# Mutating a nanobody against a transposon protein

The target, from the putative RNA-directed DNA polymerase of the Trichonephila transposon X-element: MDIDILKAKRKSLRAAFSMGCNGISNRIETETLGNNEVNALYKQLQNKFSLLETTQEEISDLLLMSDELKNTYLEDFSKAEEYLDKFCQICSLLEAS

The starting binder, a nanobody: AVQLQASGGGFVQPGGSLRLSCAASGFTFSIYTMGWFRQAPGKEREFVSYITSSRGSTYYEDSVKGRFTISRDNSKNTVYLQMNSLRAEDTATYYCAANAVPQRDEKLYAYWGQGTQVTVSS

The site is helical, spanning target A15 to E29 and K79 to L93. Initially, the binder's CDR1 loop meets target E29, K86 and Q89, CDR2 faces E82 and D85, and CDR3 lies between the two stretches. Numbering is sequential along each chain, not an antibody scheme.

All structures and binding outcomes here are computed predictions, not measurements. Each mutant is made from and compared with the parent sequence, the best binder so far.

## The loops across the helices

The first mutant combines I to Q at position 31, R to T at 55 and N to H at 99. I31 contacts target K86 and Q89, R55 forms a salt bridge with target D85, and N99 hydrogen-bonds to target S18 and N22. Together, the mutations lower predicted affinity. No reliable pose emerges, and no mutation can be blamed individually.

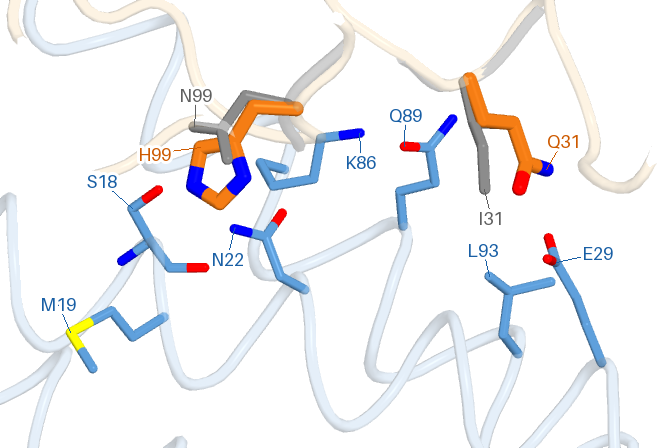
Mutations at 31 and 99 overlaid on the parent pose near target N22, K86 and Q89, with old side chains gray, new ones orange and target residues blue. Throughout, dashed lines are the polar contacts of just the one model drawn; only those that persist from model to model count as bonds in the text.

Next come G to A at position 26, R to F at 55 and S to M at 57. G26 grazes target E29, while R55 and S57 contact target E82. With these mutations, the binder is predicted to grip worse. Its placement is uncertain, but hydrophobic groups may suit this acidic patch poorly.

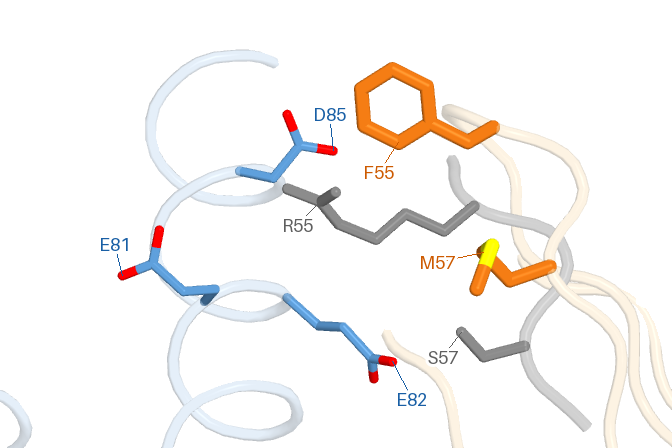
R to F at 55 and S to M at 57, beside target E82 and D85.

A to I at position 100 enlarges a residue that rests against target C21 and N22 and bonds through its backbone to N22 and K86. This mutant is a weaker predicted binder than the parent sequence. Without a dependable pose, contacts cannot say why.

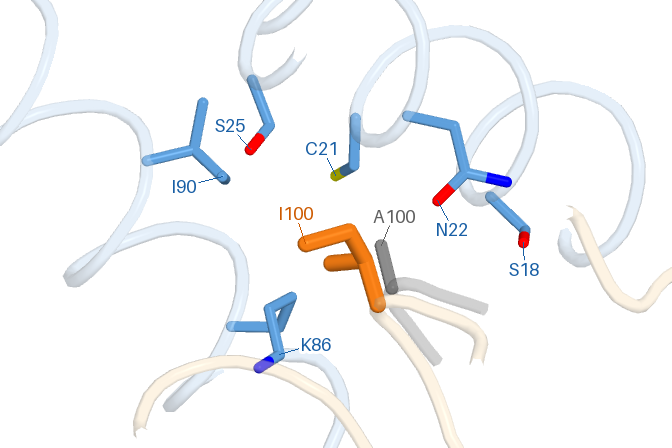
A to I at 100, among target C21, N22 and K86.

Another mutant carries F to R at position 27, S to N at 54 and A to S at 100. The old residues respectively brush target E29, hydrogen-bond to E82 and rest on C21 and N22. Given these mutations, the binder is predicted to bind worse. Its geometry is unresolved, as is the cause.

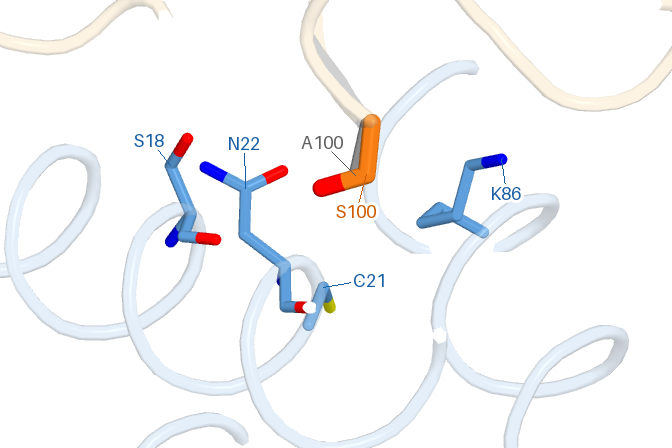
A to S at 100, overlaid on the parent pose near target C21 and N22.

I to H at position 31, Y to E at 32 and R to N at 55 come together. Y32 lightly touches target S25 and N26, while I31 and R55 lean on target Q89 and E82, respectively. The combination renders the binder less potent in the model. No clear pose results, though losing the salt bridge at 55 may contribute.

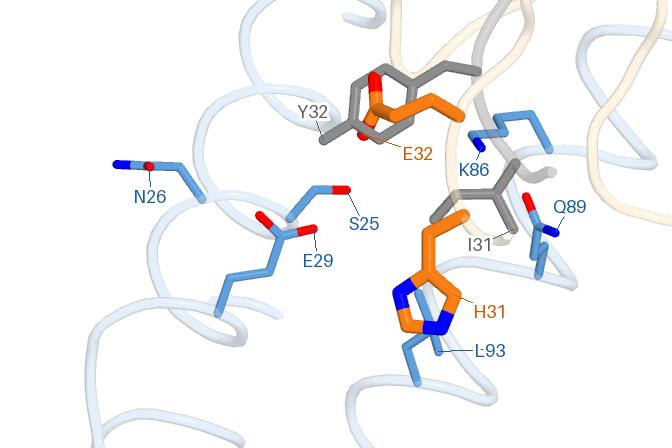
I to H at 31 and Y to E at 32, near target S25, N26 and Q89.

Now take R to K at position 55 and S to R at 57, both facing target E82, with A to E at 100, against target C21. Predicted target engagement is reduced. The placement is unreliable, but burying a charge at 100 could be costly.

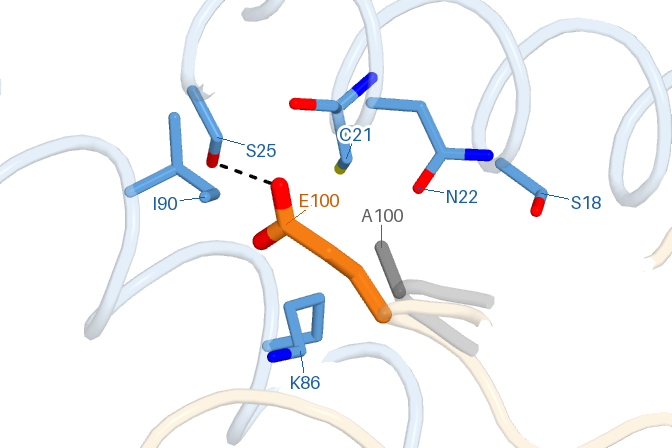
A to E at 100, near target C21, K86 and I90.

T to H at position 28 replaces a residue whose side chain and backbone hydrogen-bond to target E29. The mutation lowers computed affinity. The complex is poorly defined; perhaps a bulky ring cannot reproduce the short hydroxyl's bond.

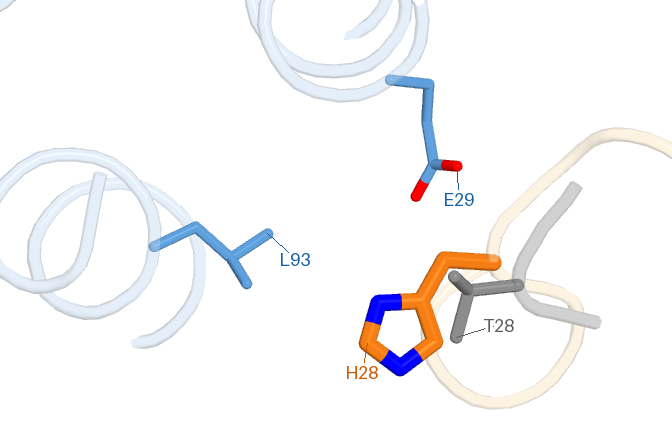
T to H at 28, with target E29 and L93.

## CDR3 and the middle of the site

V to K at position 101 alters a residue nestled among target F17, S18, Y83 and K86. With lysine, the binder is expected to grip worse. No trustworthy pose appears, plausibly because this largely nonpolar pocket disfavors charge.

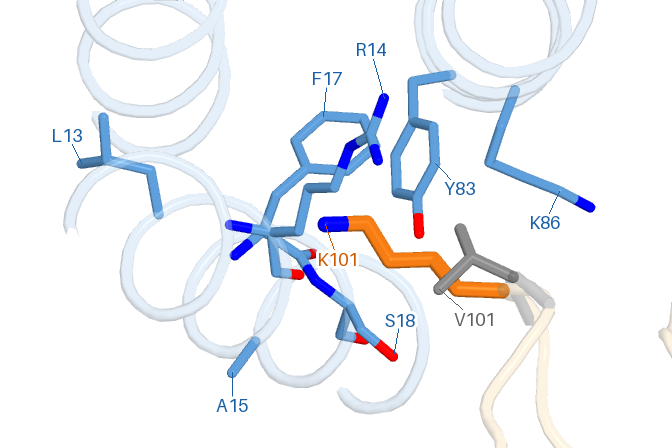
V to K at 101, overlaid on the parent pose near target F17 and Y83.

N to I at position 99 exchanges the amide bonded to target S18 and N22 for a hydrocarbon. This mutant is a weaker binder in the model. Its position is unsettled, but isoleucine's inability to form side-chain hydrogen bonds is a likely factor.

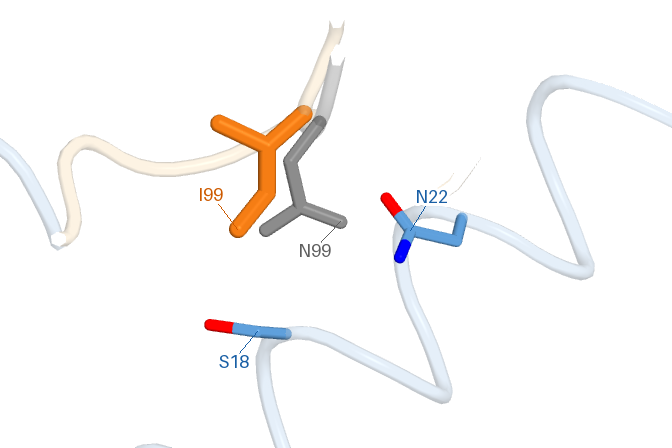
N to I at 99, beside target S18 and N22.

The next mutant joins N to T at position 99, A to I at 100 and K to S at 107. N99 and A100 both contact target N22, while K107 has no steady partner. Given these mutations, the binder is expected to bind far better, and all three enter the parent sequence.

T99 keeps a hydrogen bond to target N22. I100 retains alanine's contacts and also reaches target S25 and I90. Elsewhere, binder Y32 bonds to target S25, binder V101 reaches target C21, and the binder's P102 backbone switches from target Y83 to K79. CDR2 loses some contact with target E82.

Fuller nonpolar packing probably helps, yet isoleucine at 100 fares worse alone. Perhaps the compact threonine makes room for it while preserving a polar contact, although no mutant separates this from the mutation at 107.

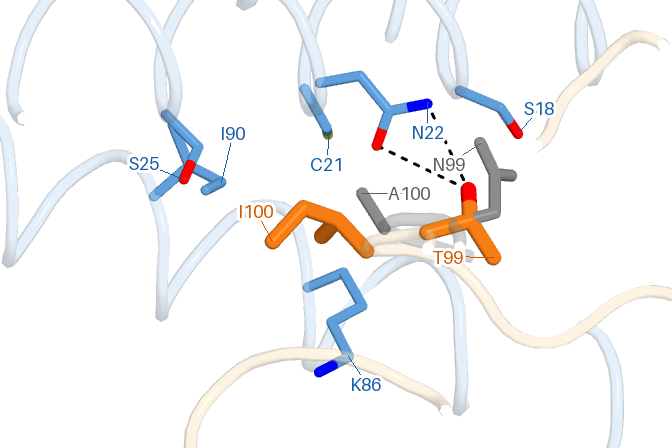
N to T at 99 and A to I at 100, near target N22, S25 and I90.

V to Q at position 101 puts an amide where valine touches target F17, S18, C21, Y83 and K86. It renders the binder far less potent by prediction. There is no convincing pose, and the pocket seems to disfavor even uncharged polar groups.

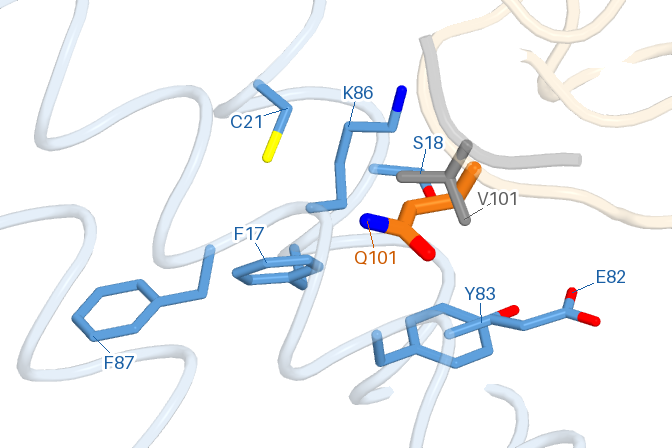
V to Q at 101, among target F17, C21 and Y83.

## The rim and the central pocket

G to D at position 56 changes a CDR2 residue with no persistent target contact. Predicted engagement improves, and D56 joins the parent sequence. Aspartate has no steady partner either, so contacts do not explain the gain.

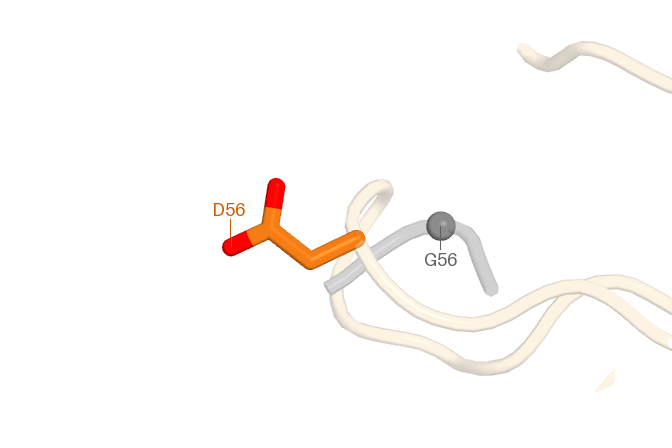
G to D at 56, with no target residue close enough to draw.

T to H at position 28 returns in this new background, where threonine still bonds to target E29. The mutation sharply lowers predicted affinity. Placement is again uncertain, and the repeated result suggests a preference for the small hydroxyl.

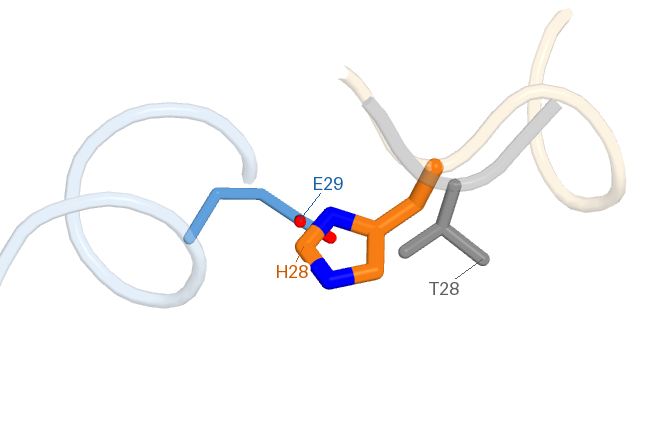
T to H at 28, overlaid on the parent pose beside target E29.

V to D at position 101 brings an acid to valine's place against target F17, C21 and Y83. With it, the binder is modelled to grip far worse. No firm pose emerges; stripping water from a carboxylate probably costs more than nearby target K86 can repay.

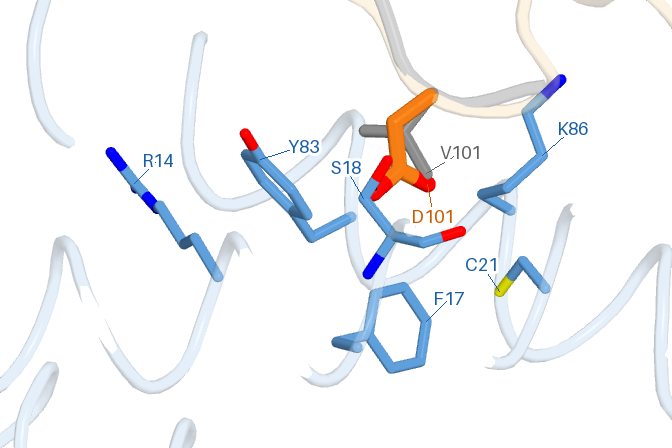
V to D at 101, near target F17, Y83 and K86.

Y to S at position 50 shrinks a CDR2 residue that only skims target K79. This mutant is a much weaker predicted binder. Serine makes no steady contact, although binder T28, R55 and Y59 gain interactions with target E29, D85 and E82, respectively. Contacts do not explain the loss; the ring may support the binder's own loops.

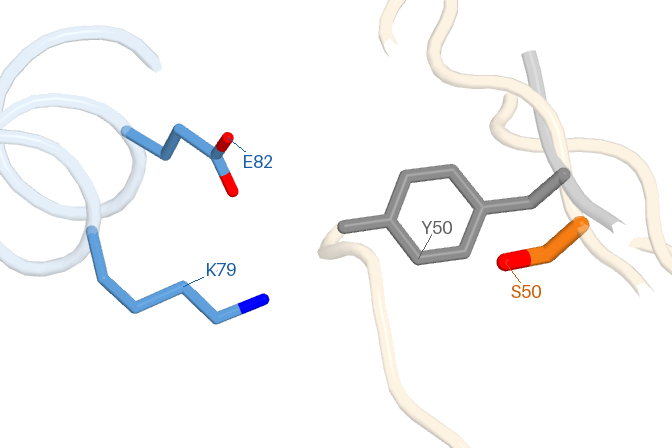
Y to S at 50, near target K79 and E82.

## Along CDR3 and its neighbors

P to R at position 102 replaces a residue that rests on target K86 and bonds through its backbone to target K79. Given arginine, the binder is predicted to bind far worse. It cannot be placed reliably, and proline's rigidity may be what holds the loop in shape.

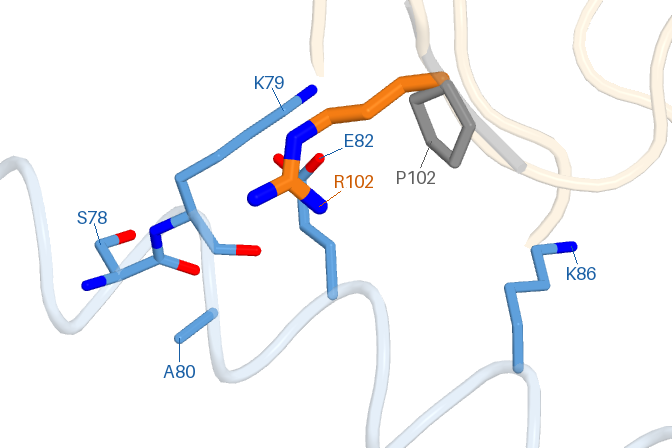
P to R at 102, overlaid on the parent pose near target K79 and K86.

Q to D at position 103 alters a residue in glancing contact with target S18. It renders the binder more potent in the model and joins the parent sequence. D103 has no steady partner, and binder P102 loses its bond to target K79, so contacts leave the gain unexplained.

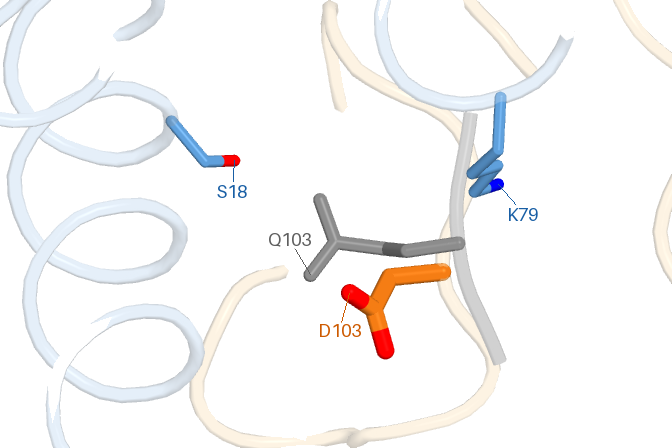
Q to D at 103, with target S18 and K79.

Y to D at position 32, V to I at 101 and L to F at 108 come together. Y32 bonds to target S25, V101 fills the pocket, and L108 lies against target A15 and M19 with a backbone bond to N22. Predicted engagement is greatly reduced.

The pose shifts. D32 merely grazes target K86, I101 loses target C21, and F108 moves onto target R14, A15 and S18. Binder D105 gains a salt bridge to target K11, but binder T28 loses its bond to target E29. Added bulk may displace CDR3, though no single mutation can be blamed.

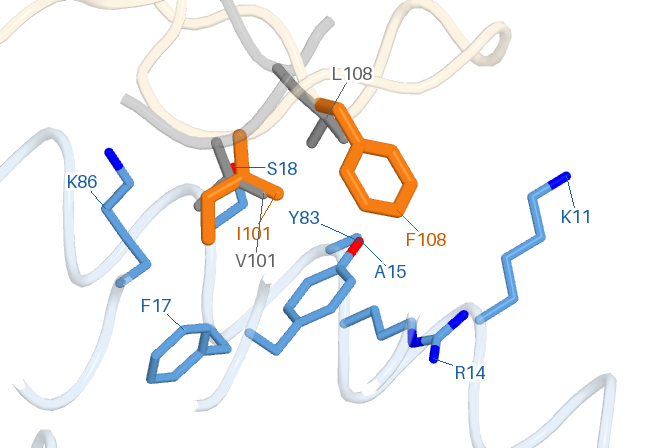
V to I at 101 and L to F at 108, near target R14, A15 and F17.

L to I at position 108 moves a branch in the side chain touching target A15 and M19. The mutation greatly lowers predicted affinity. I108 keeps target A15 and the N22 backbone bond but trades M19 for S18, while binder P102 regains its bond to target K79. Leucine's shape may be needed to reach M19, which phenylalanine also misses.

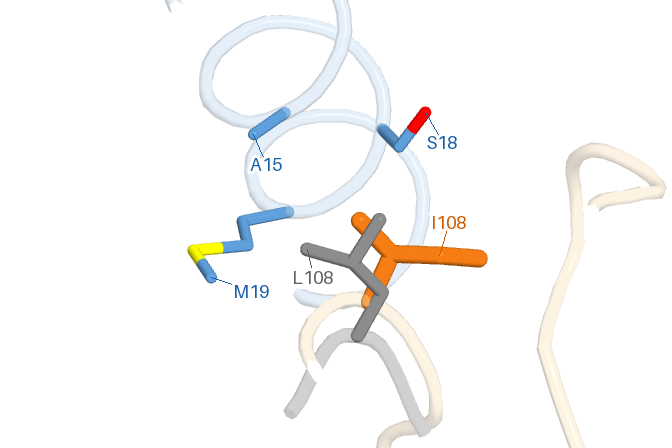
L to I at 108, beside target A15, S18 and M19.

## The whole interface

The best design overall: AVQLQASGGGFVQPGGSLRLSCAASGFTFSIYTMGWFRQAPGKEREFVSYITSSRDSTYYEDSVKGRFTISRDNSKNTVYLQMNSLRAEDTATYYCAATIVPDRDESLYAYWGQGTQVTVSS

It carries G to D at position 56, N to T at 99, A to I at 100, Q to D at 103 and K to S at 107. Its interface is confidently modelled, and it is predicted to bind far better than the start.

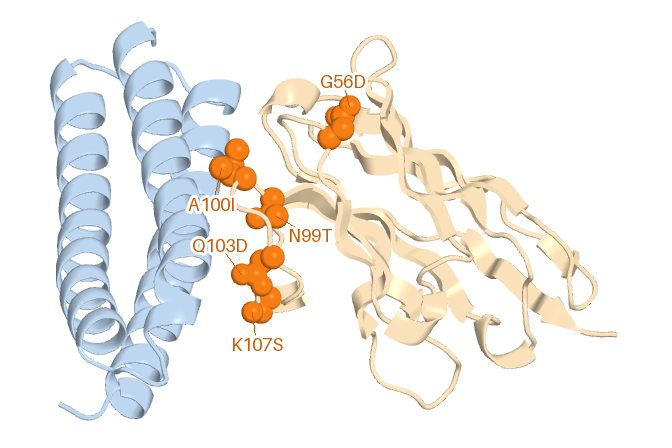
The final complex, with the target pale blue, the binder pale orange and side chains that differ from the start as orange spheres.

The predictions favor a closely fitted nonpolar core in CDR3: V101 between target F17, C21 and Y83, L108 against target A15 and M19, and I100 against target C21 and S25, provided it comes with T99 and S107. Polar groups surround this core, with binder T28, Y32, S53, T99 and Y111 hydrogen-bonding to target E29, S25, K86, N22 and N26, respectively.

They also favor keeping binder Y50 and P102 and placing aspartate at 56 and 103, despite little direct contact. They disfavor polar or charged side chains at 101, histidine at 28, isoleucine at 99 and even a modest reshaping of leucine at 108.